Student: The target is a peptidyl-prolyl cis-trans isomerase from Actinomycetota: MRKTHKLALAILPIFLITACSTDGGVDSMTNQGQSSSALPEIGGTKGSKPSITAPSGQAPSTLQSKDIFIGSGKEAIATSTLEVHYTLMAWGTGQIVESSWDRGQTATFPLNGVIAGWQQGIPGMKEGGRRLLVIPPDLGYGAQGAGGAIGPNETLVFVVDLVSVI

The starting binder is a nanobody: QLQLVESGGGLVQAGGSMRLSCAASGTYRLSYMGWHRQAPGKQRELVAKIEDGITNYDDSVKGRFTISRDNTKNTVYLQMNSLKVEDTAVYYCAARPGFPVKQLYWGQGTQVTVSS

The two are predicted to dock like this:
Amino acid sequence: MRKTHKLALAILPIFLITACSTDGGVDSMTNQGQSSSALPEIGGTKGSKPSITAPSGQAPSTLQSKDIFIGSGKEAIATSTLEVHYTLMAWGTGQIVESSWDRGQTATFPLNGVIAGWQQGIPGMKEGGRRLLVIPPDLGYGAQGAGGAIGPNETLVFVVDLVSVI
Amino acid sequence: QLQLVESGGGLVQAGGSMRLSCAASGTYRLSYMGWHRQAPGKQRELVAKIEDGITNYDDSVKGRFTISRDNTKNTVYLQMNSLKVEDTAVYYCAARPGFPVKQLYWGQGTQVTVSS
Repeated sequence: MRKTHKLALAILPIFLITACSTDGGVDSMTNQGQSSSALPEIGGTKGSKPSITAPSGQAPSTLQSKDIFIGSGKEAIATSTLEVHYTLMAWGTGQIVESSWDRGQTATFPLNGVIAGWQQGIPGMKEGGRRLLVIPPDLGYGAQGAGGAIGPNETLVFVVDLVSVI
Repeated sequence: QLQLVESGGGLVQAGGSMRLSCAASGTYRLSYMGWHRQAPGKQRELVAKIEDGITNYDDSVKGRFTISRDNTKNTVYLQMNSLKVEDTAVYYCAARPGFPVKQLYWGQGTQVTVSS
């Protein structure tokens, strides 16, 4: 499926309500290419621990999501319980906080028991996929942080491999 | 769901020793297991933890307390030696299957009272 038709929507436009066909006006925001420091670069092959290049600059203020590998199996939905591999880096320090790859074992989480950034960012993933999530504090652990390893107001960088949907 | 059951608390004289245990239910693979304590009138504070195989201790207990873990039983232990009256507190077990979980899971706590 080509990505192109996704945009139908539209929707273009309500702007200009005007800019009806959009499409054009939006495209002229070609200044897009200058998001010079956006998301961390993710390396590594399927089936192994990813590398995450420590980011520089200001963390995004909204949830960011990027598929590194697209899966083909069962799709995760909001009510799913998931078997995953994951790696977590704290944006502010560039340090890997935790990785299931280092334990040599997958981890299993029901989506209703995890932080909002996963609840919003994981649905739609399919088994076999790898997804980068950059999660602002308000969708993570907020001003309190978590257990010292995640300080106050920390942006979280997760790379998640969906192993199975249970 | 994950449940934590502490045992081993009670009354002990200063200078004595005590061992706390905390068993986690189920087959969860836990990235964090640890002990926290809350003395009367104080906030709950970390005592010792094992997180991804690495142990850390609060400075006030280093050299006196030892945390250990039996992964086959999903159980964490706190060996407390050379106890001081200042160690009197409710001791809570805490665990996390992994960071995407919203909060630590907590046990109900066990009282440790150190008398002089």

How does it sit?

Tutor: It binds through CDR3, numbering each chain sequentially. Binder F99 lies against target L88, V97, E98, Y141, A146 and I150, and binder P100 against target F109, V114, W118 and F158. The loop's backbone hydrogen-bonds to target E98, G113, I115 and Y141. All structures and outcomes here are computed, and none has been measured.

Student: The first round is R29Y, in CDR1. What happens?

Tutor: R29 has no steady target contact. The substitution is predicted to be beneficial and becomes the running best. Tyrosine rests against target R103, probably a more agreeable neighbour for a ring than for another positive charge.

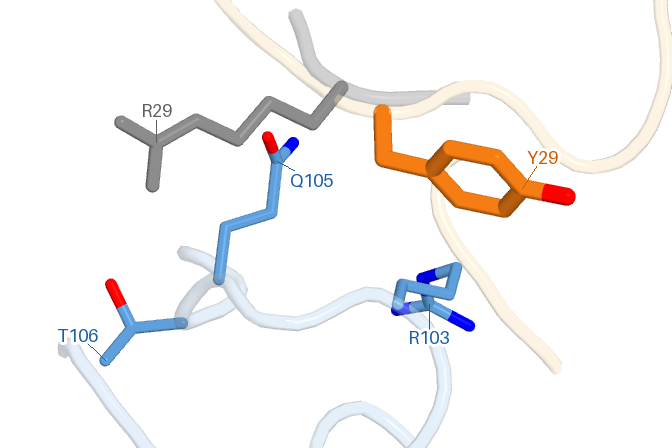
R29Y near target R103, Q105 and T106, with the old side chain gray, the new one orange and target residues blue. In every panel, a dashed line is a polar contact in that particular model; the description keeps to bonds found in a majority of the models.

Student: What about P100W, in CDR3?

Tutor: Here proline touches target Y86, F109, V114, W118 and F158. Computed binding goes down, so proline stays. Tryptophan reaches target A107 but leaves F158, and binder K102 loses its backbone bond to target G113. The bulky ring may push the loop out of place.

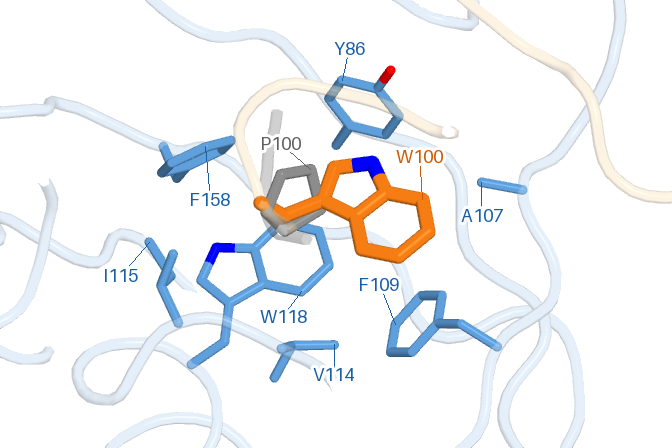
P100W among target Y86, A107, F109, V114, W118 and F158.

Student: And P97V, earlier in that loop?

Tutor: P97 leans on target F109. The variant comes out behind in the prediction and is dropped. Valine touches the same residue, so the contacts don't explain it; proline's rigidity may matter.

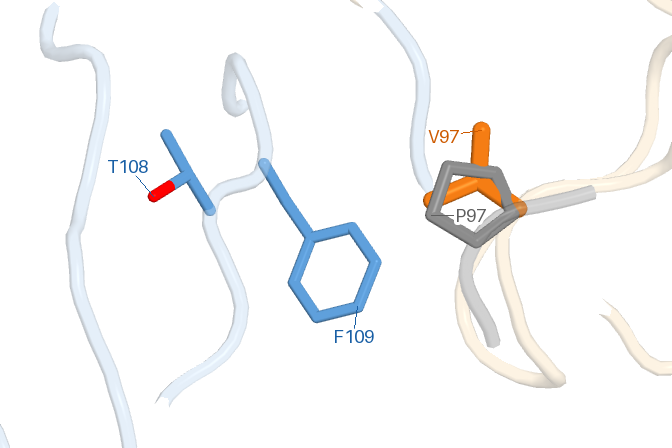
P97V beside target T108 and F109.

Student: What does G98R do next door?

Tutor: Glycine only grazes target Y86, E98 and F109. Predicted binding is stronger, and this becomes the running best. Arginine forms a salt bridge with target E98, touches A149 and bonds through its backbone to Y141. Binder T27 and Y28 gain contacts too, although F99 and K102 lose backbone bonds. Both charge pairing and resettled loops could contribute.

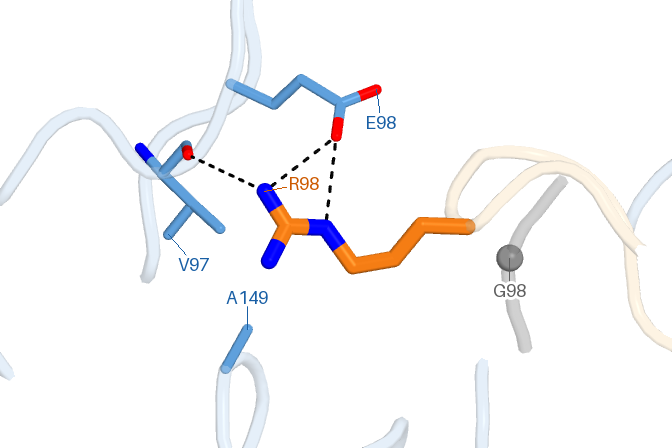
G98R near target V97, E98 and A149, with the old binder laid onto the new pose.

Student: How does D52S fare, in CDR2?

Tutor: D52 sits against target G147. The variant is a far poorer predicted binder, so aspartate stays. Serine just brushes target E98, and the pose shifts: binder T27 and Y28 lose hydrogen bonds, and binder R98 approaches the like-charged target R103. Aspartate may help hold the overall orientation.

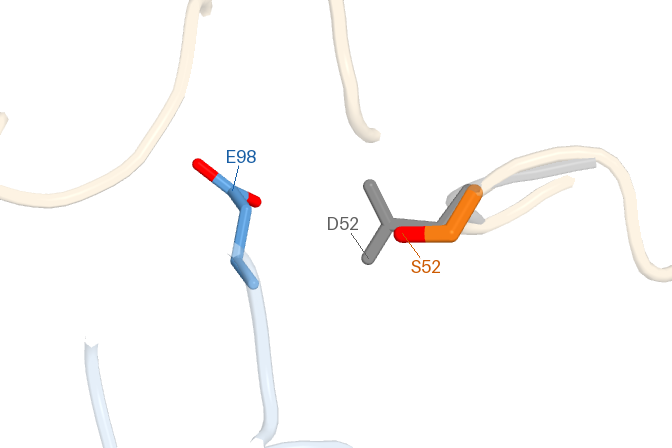
D52S near target E98, with the old binder laid onto the new pose.

Student: Suppose Y29R and V101S come together?

Tutor: By now Y29 only skims target E98 and R103, while binder V101 touches target F109 and bonds through its backbone to Y141. Computed binding goes up, and both substitutions carry forward. The restored arginine meets target E98, and serine still touches F109. Binder T27, F99 and K102 gain backbone bonds to target Q105, Y86 and G113, respectively. A smaller residue at 101 may let the loop settle, but neither substitution can be credited alone.

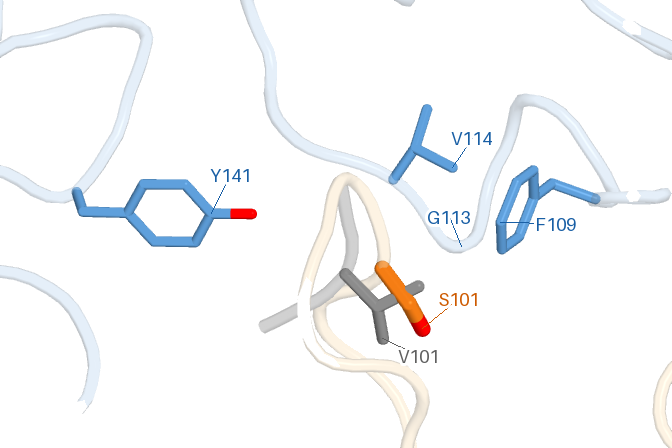
V101S beside target F109, G113, V114 and Y141.

Student: What about R29E with R98H?

Tutor: Both arginines contact target E98, R98 through its salt bridge. Predicted binding is far weaker, and both arginines stay. The variant cannot be placed reliably, so there are no new contacts to read. Removing positive charges and adding a negative one near that glutamate is plausibly unfavorable.

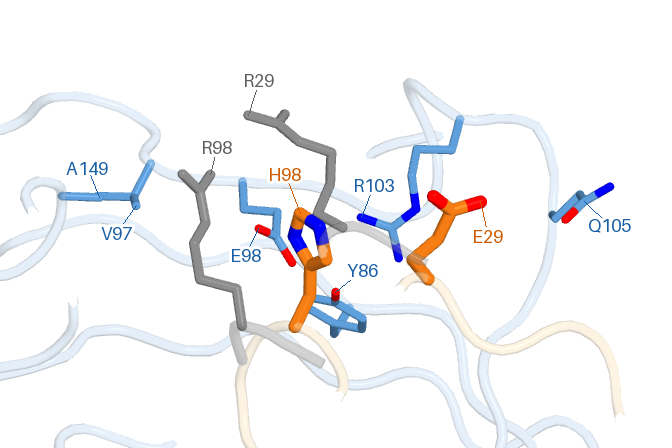
R98H and R29E with target Y86, V97, E98, R103, Q105 and A149.

Student: And R98Y with F99P?

Tutor: R98 pairs with target E98, and binder F99 fills the patch around target L88, V97 and Y141. The pair is predicted to be strongly deleterious and is dropped. Tyrosine scarcely reaches target A146 and A149. Proline keeps target L88, Y141 and I150 but gives up the rest of the patch, and CDR1 loses contacts. Losing either the charge or the phenyl ring could be responsible.

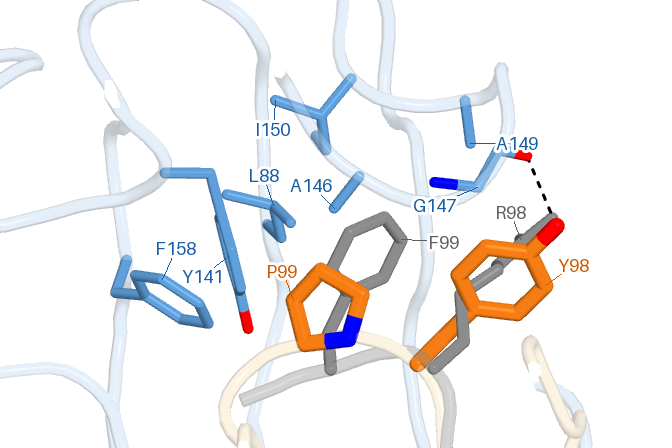
F99P and R98Y among target L88, Y141, A146, A149 and I150.

Student: How do P100V and K102I do together?

Tutor: P100 occupies the pocket of target F109, V114, W118 and F158, while binder K102 lies along target V114 and I115. The pair comes out ahead in the prediction and becomes the running best. Valine adds target Y86 and isoleucine adds packing against G113, with both keeping their backbone bonds, though binder R29 and F99 shed some contacts. Branched nonpolar side chains seem to suit this greasy surface, but their separate shares are unknown.

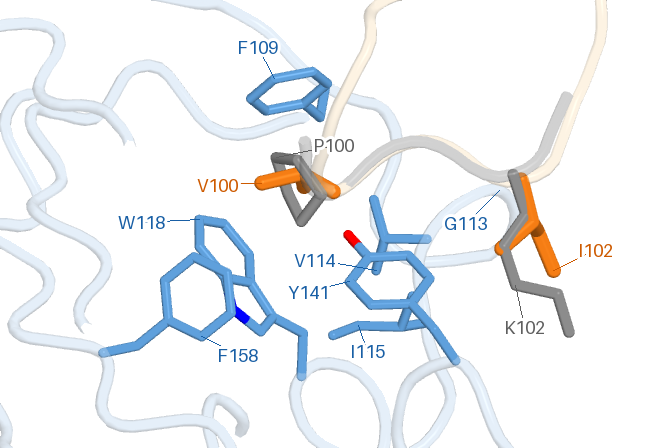
P100V and K102I with target F109, G113, V114, I115, W118 and F158.

Student: What happens with S101L, between them?

Tutor: Serine rests on target F109. Computed binding goes down sharply, so serine stays. No dependable pose emerges. Since valine and serine both fit here, leucine may simply be too long.

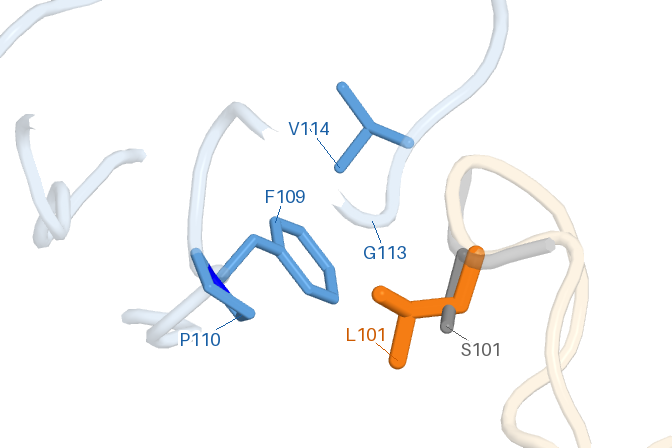
S101L beside target F109, P110, G113 and V114.

Student: And P97L with Y105V, both in CDR3?

Tutor: P97 touches target F109, and binder Y105 lightly brushes target T108, F109 and P110. This is a much poorer predicted binder, and neither substitution is kept. Leucine still meets target F109, while valine has no stable contact. Binder Y28 loses its bond to target T108, and binder V100 leaves target Y86. Proline may again be shaping the loop, though losing the tyrosine could also matter.

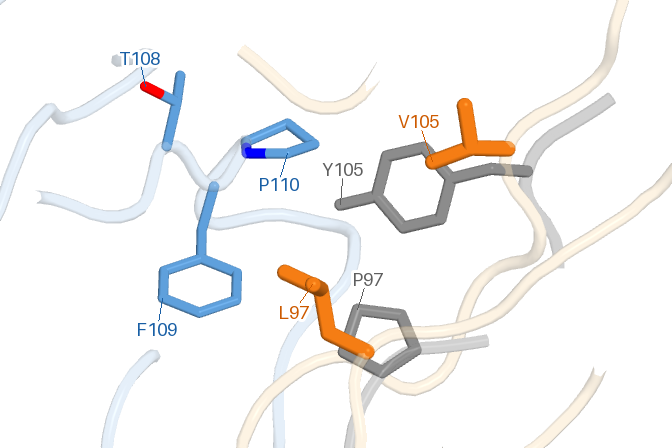
P97L and Y105V near target T108, F109 and P110.

Student: What does V100I do?

Tutor: Valine contacts target Y86, F109, V114, W118 and F158. The substitution is predicted to be neutral, so the running best keeps valine. Isoleucine makes the same contacts and backbone bonds. The pocket apparently accepts an extra carbon without rewarding it.

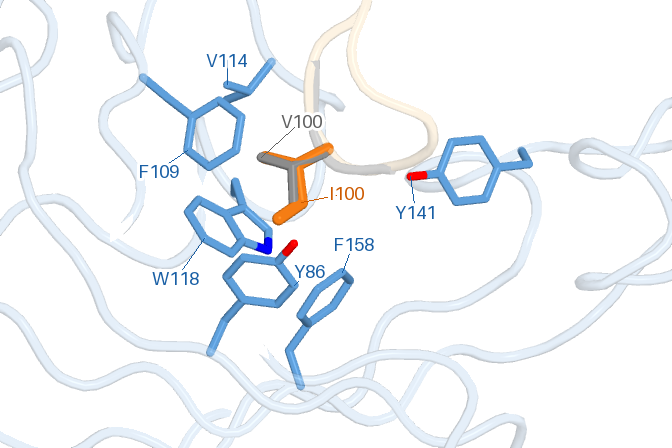
V100I among target Y86, F109, V114, W118, Y141 and F158.

Student: How about R98P?

Tutor: R98 holds the salt bridge to target E98. The variant falls far behind in the prediction, and arginine stays. Proline makes only glancing contact with target A146. Binder R29 takes over the salt bridge, which suggests the trouble goes beyond charge, perhaps to proline constraining the backbone.

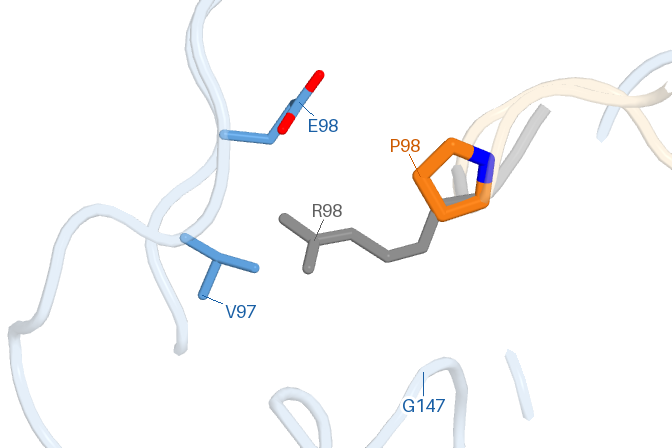
R98P near target V97, E98 and G147.

Student: And R29N, back in CDR1?

Tutor: In the running best, R29 hardly reaches target E98 and R103. Predicted binding is about the same, and arginine is retained. Asparagine hydrogen-bonds to target E98, while binder R98 loses its salt bridge. One polar contact may offset the other, so that bridge looks replaceable.

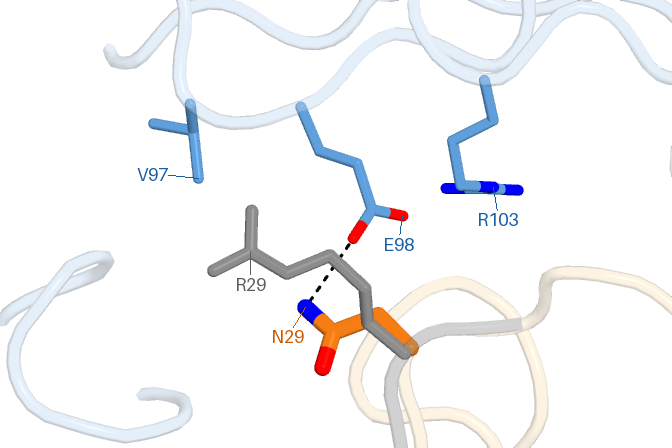
R29N near target V97, E98 and R103.

Student: What about D52T with V100D?

Tutor: D52 touches target G147, and binder V100 sits in the pocket by target W118. The pair is predicted to be severely deleterious and is dropped. There is no trustworthy pose to inspect. Burying a charge among nonpolar residues is probably costly, but the earlier serine at 52 also fares badly, so either substitution could be to blame.

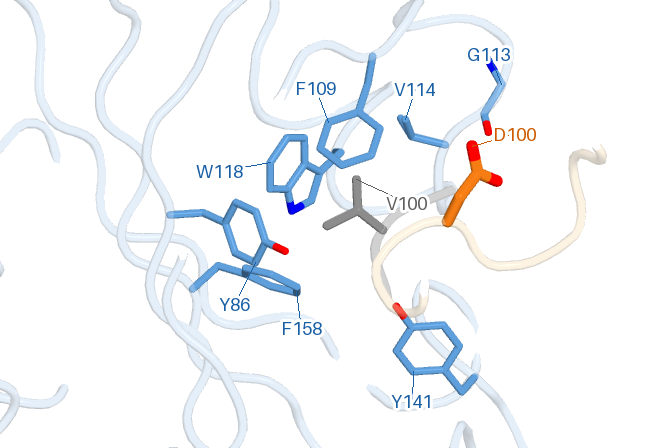
V100D among target Y86, F109, V114, W118 and F158, with the variant laid onto the earlier design's pose.

Student: Which design ranks highest overall?

Tutor: The one from the P100V and K102I round: QLQLVESGGGLVQAGGSMRLSCAASGTYRLSYMGWHRQAPGKQRELVAKIEDGITNYDDSVKGRFTISRDNTKNTVYLQMNSLKVEDTAVYYCAARPRFVSIQLYWGQGTQVTVSS

It differs from the start by G98R, P100V, V101S and K102I, with position 29 back at arginine. Its predicted binding is far stronger than the starting design's, and its interface is modelled with confidence.

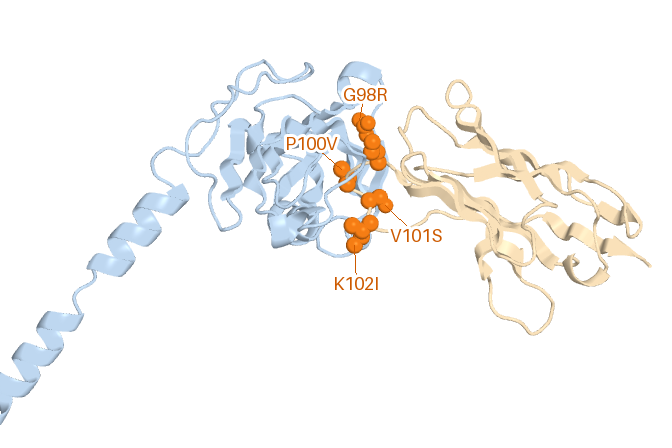
The whole final complex, with the target pale blue, the binder pale orange and side chains that differ from the start as orange spheres.

Student: So what does this target want from a binder?

Tutor: The predictions favor a CDR3 that covers nonpolar surface while its backbone bonds to target G113, I115 and Y141. That means phenylalanine at binder 99 against target L88, V97 and I150, valine or isoleucine at 100 in the pocket by target W118, a small residue such as serine at 101, and isoleucine at 102 along target V114 and I115. The preferences at 99 and 102 rest on paired substitutions.

They also favor arginine at binder 98, near target E98, and keeping binder P97 and D52. Binder T27 and Y28 add hydrogen bonds along target R103, Q105 and T108, though neither is varied, and binder position 29 is more forgiving. The things to avoid are tryptophan, and probably charge, at 100, leucine at 101, proline at 98, and trading away the positive charges that face target E98 all at once.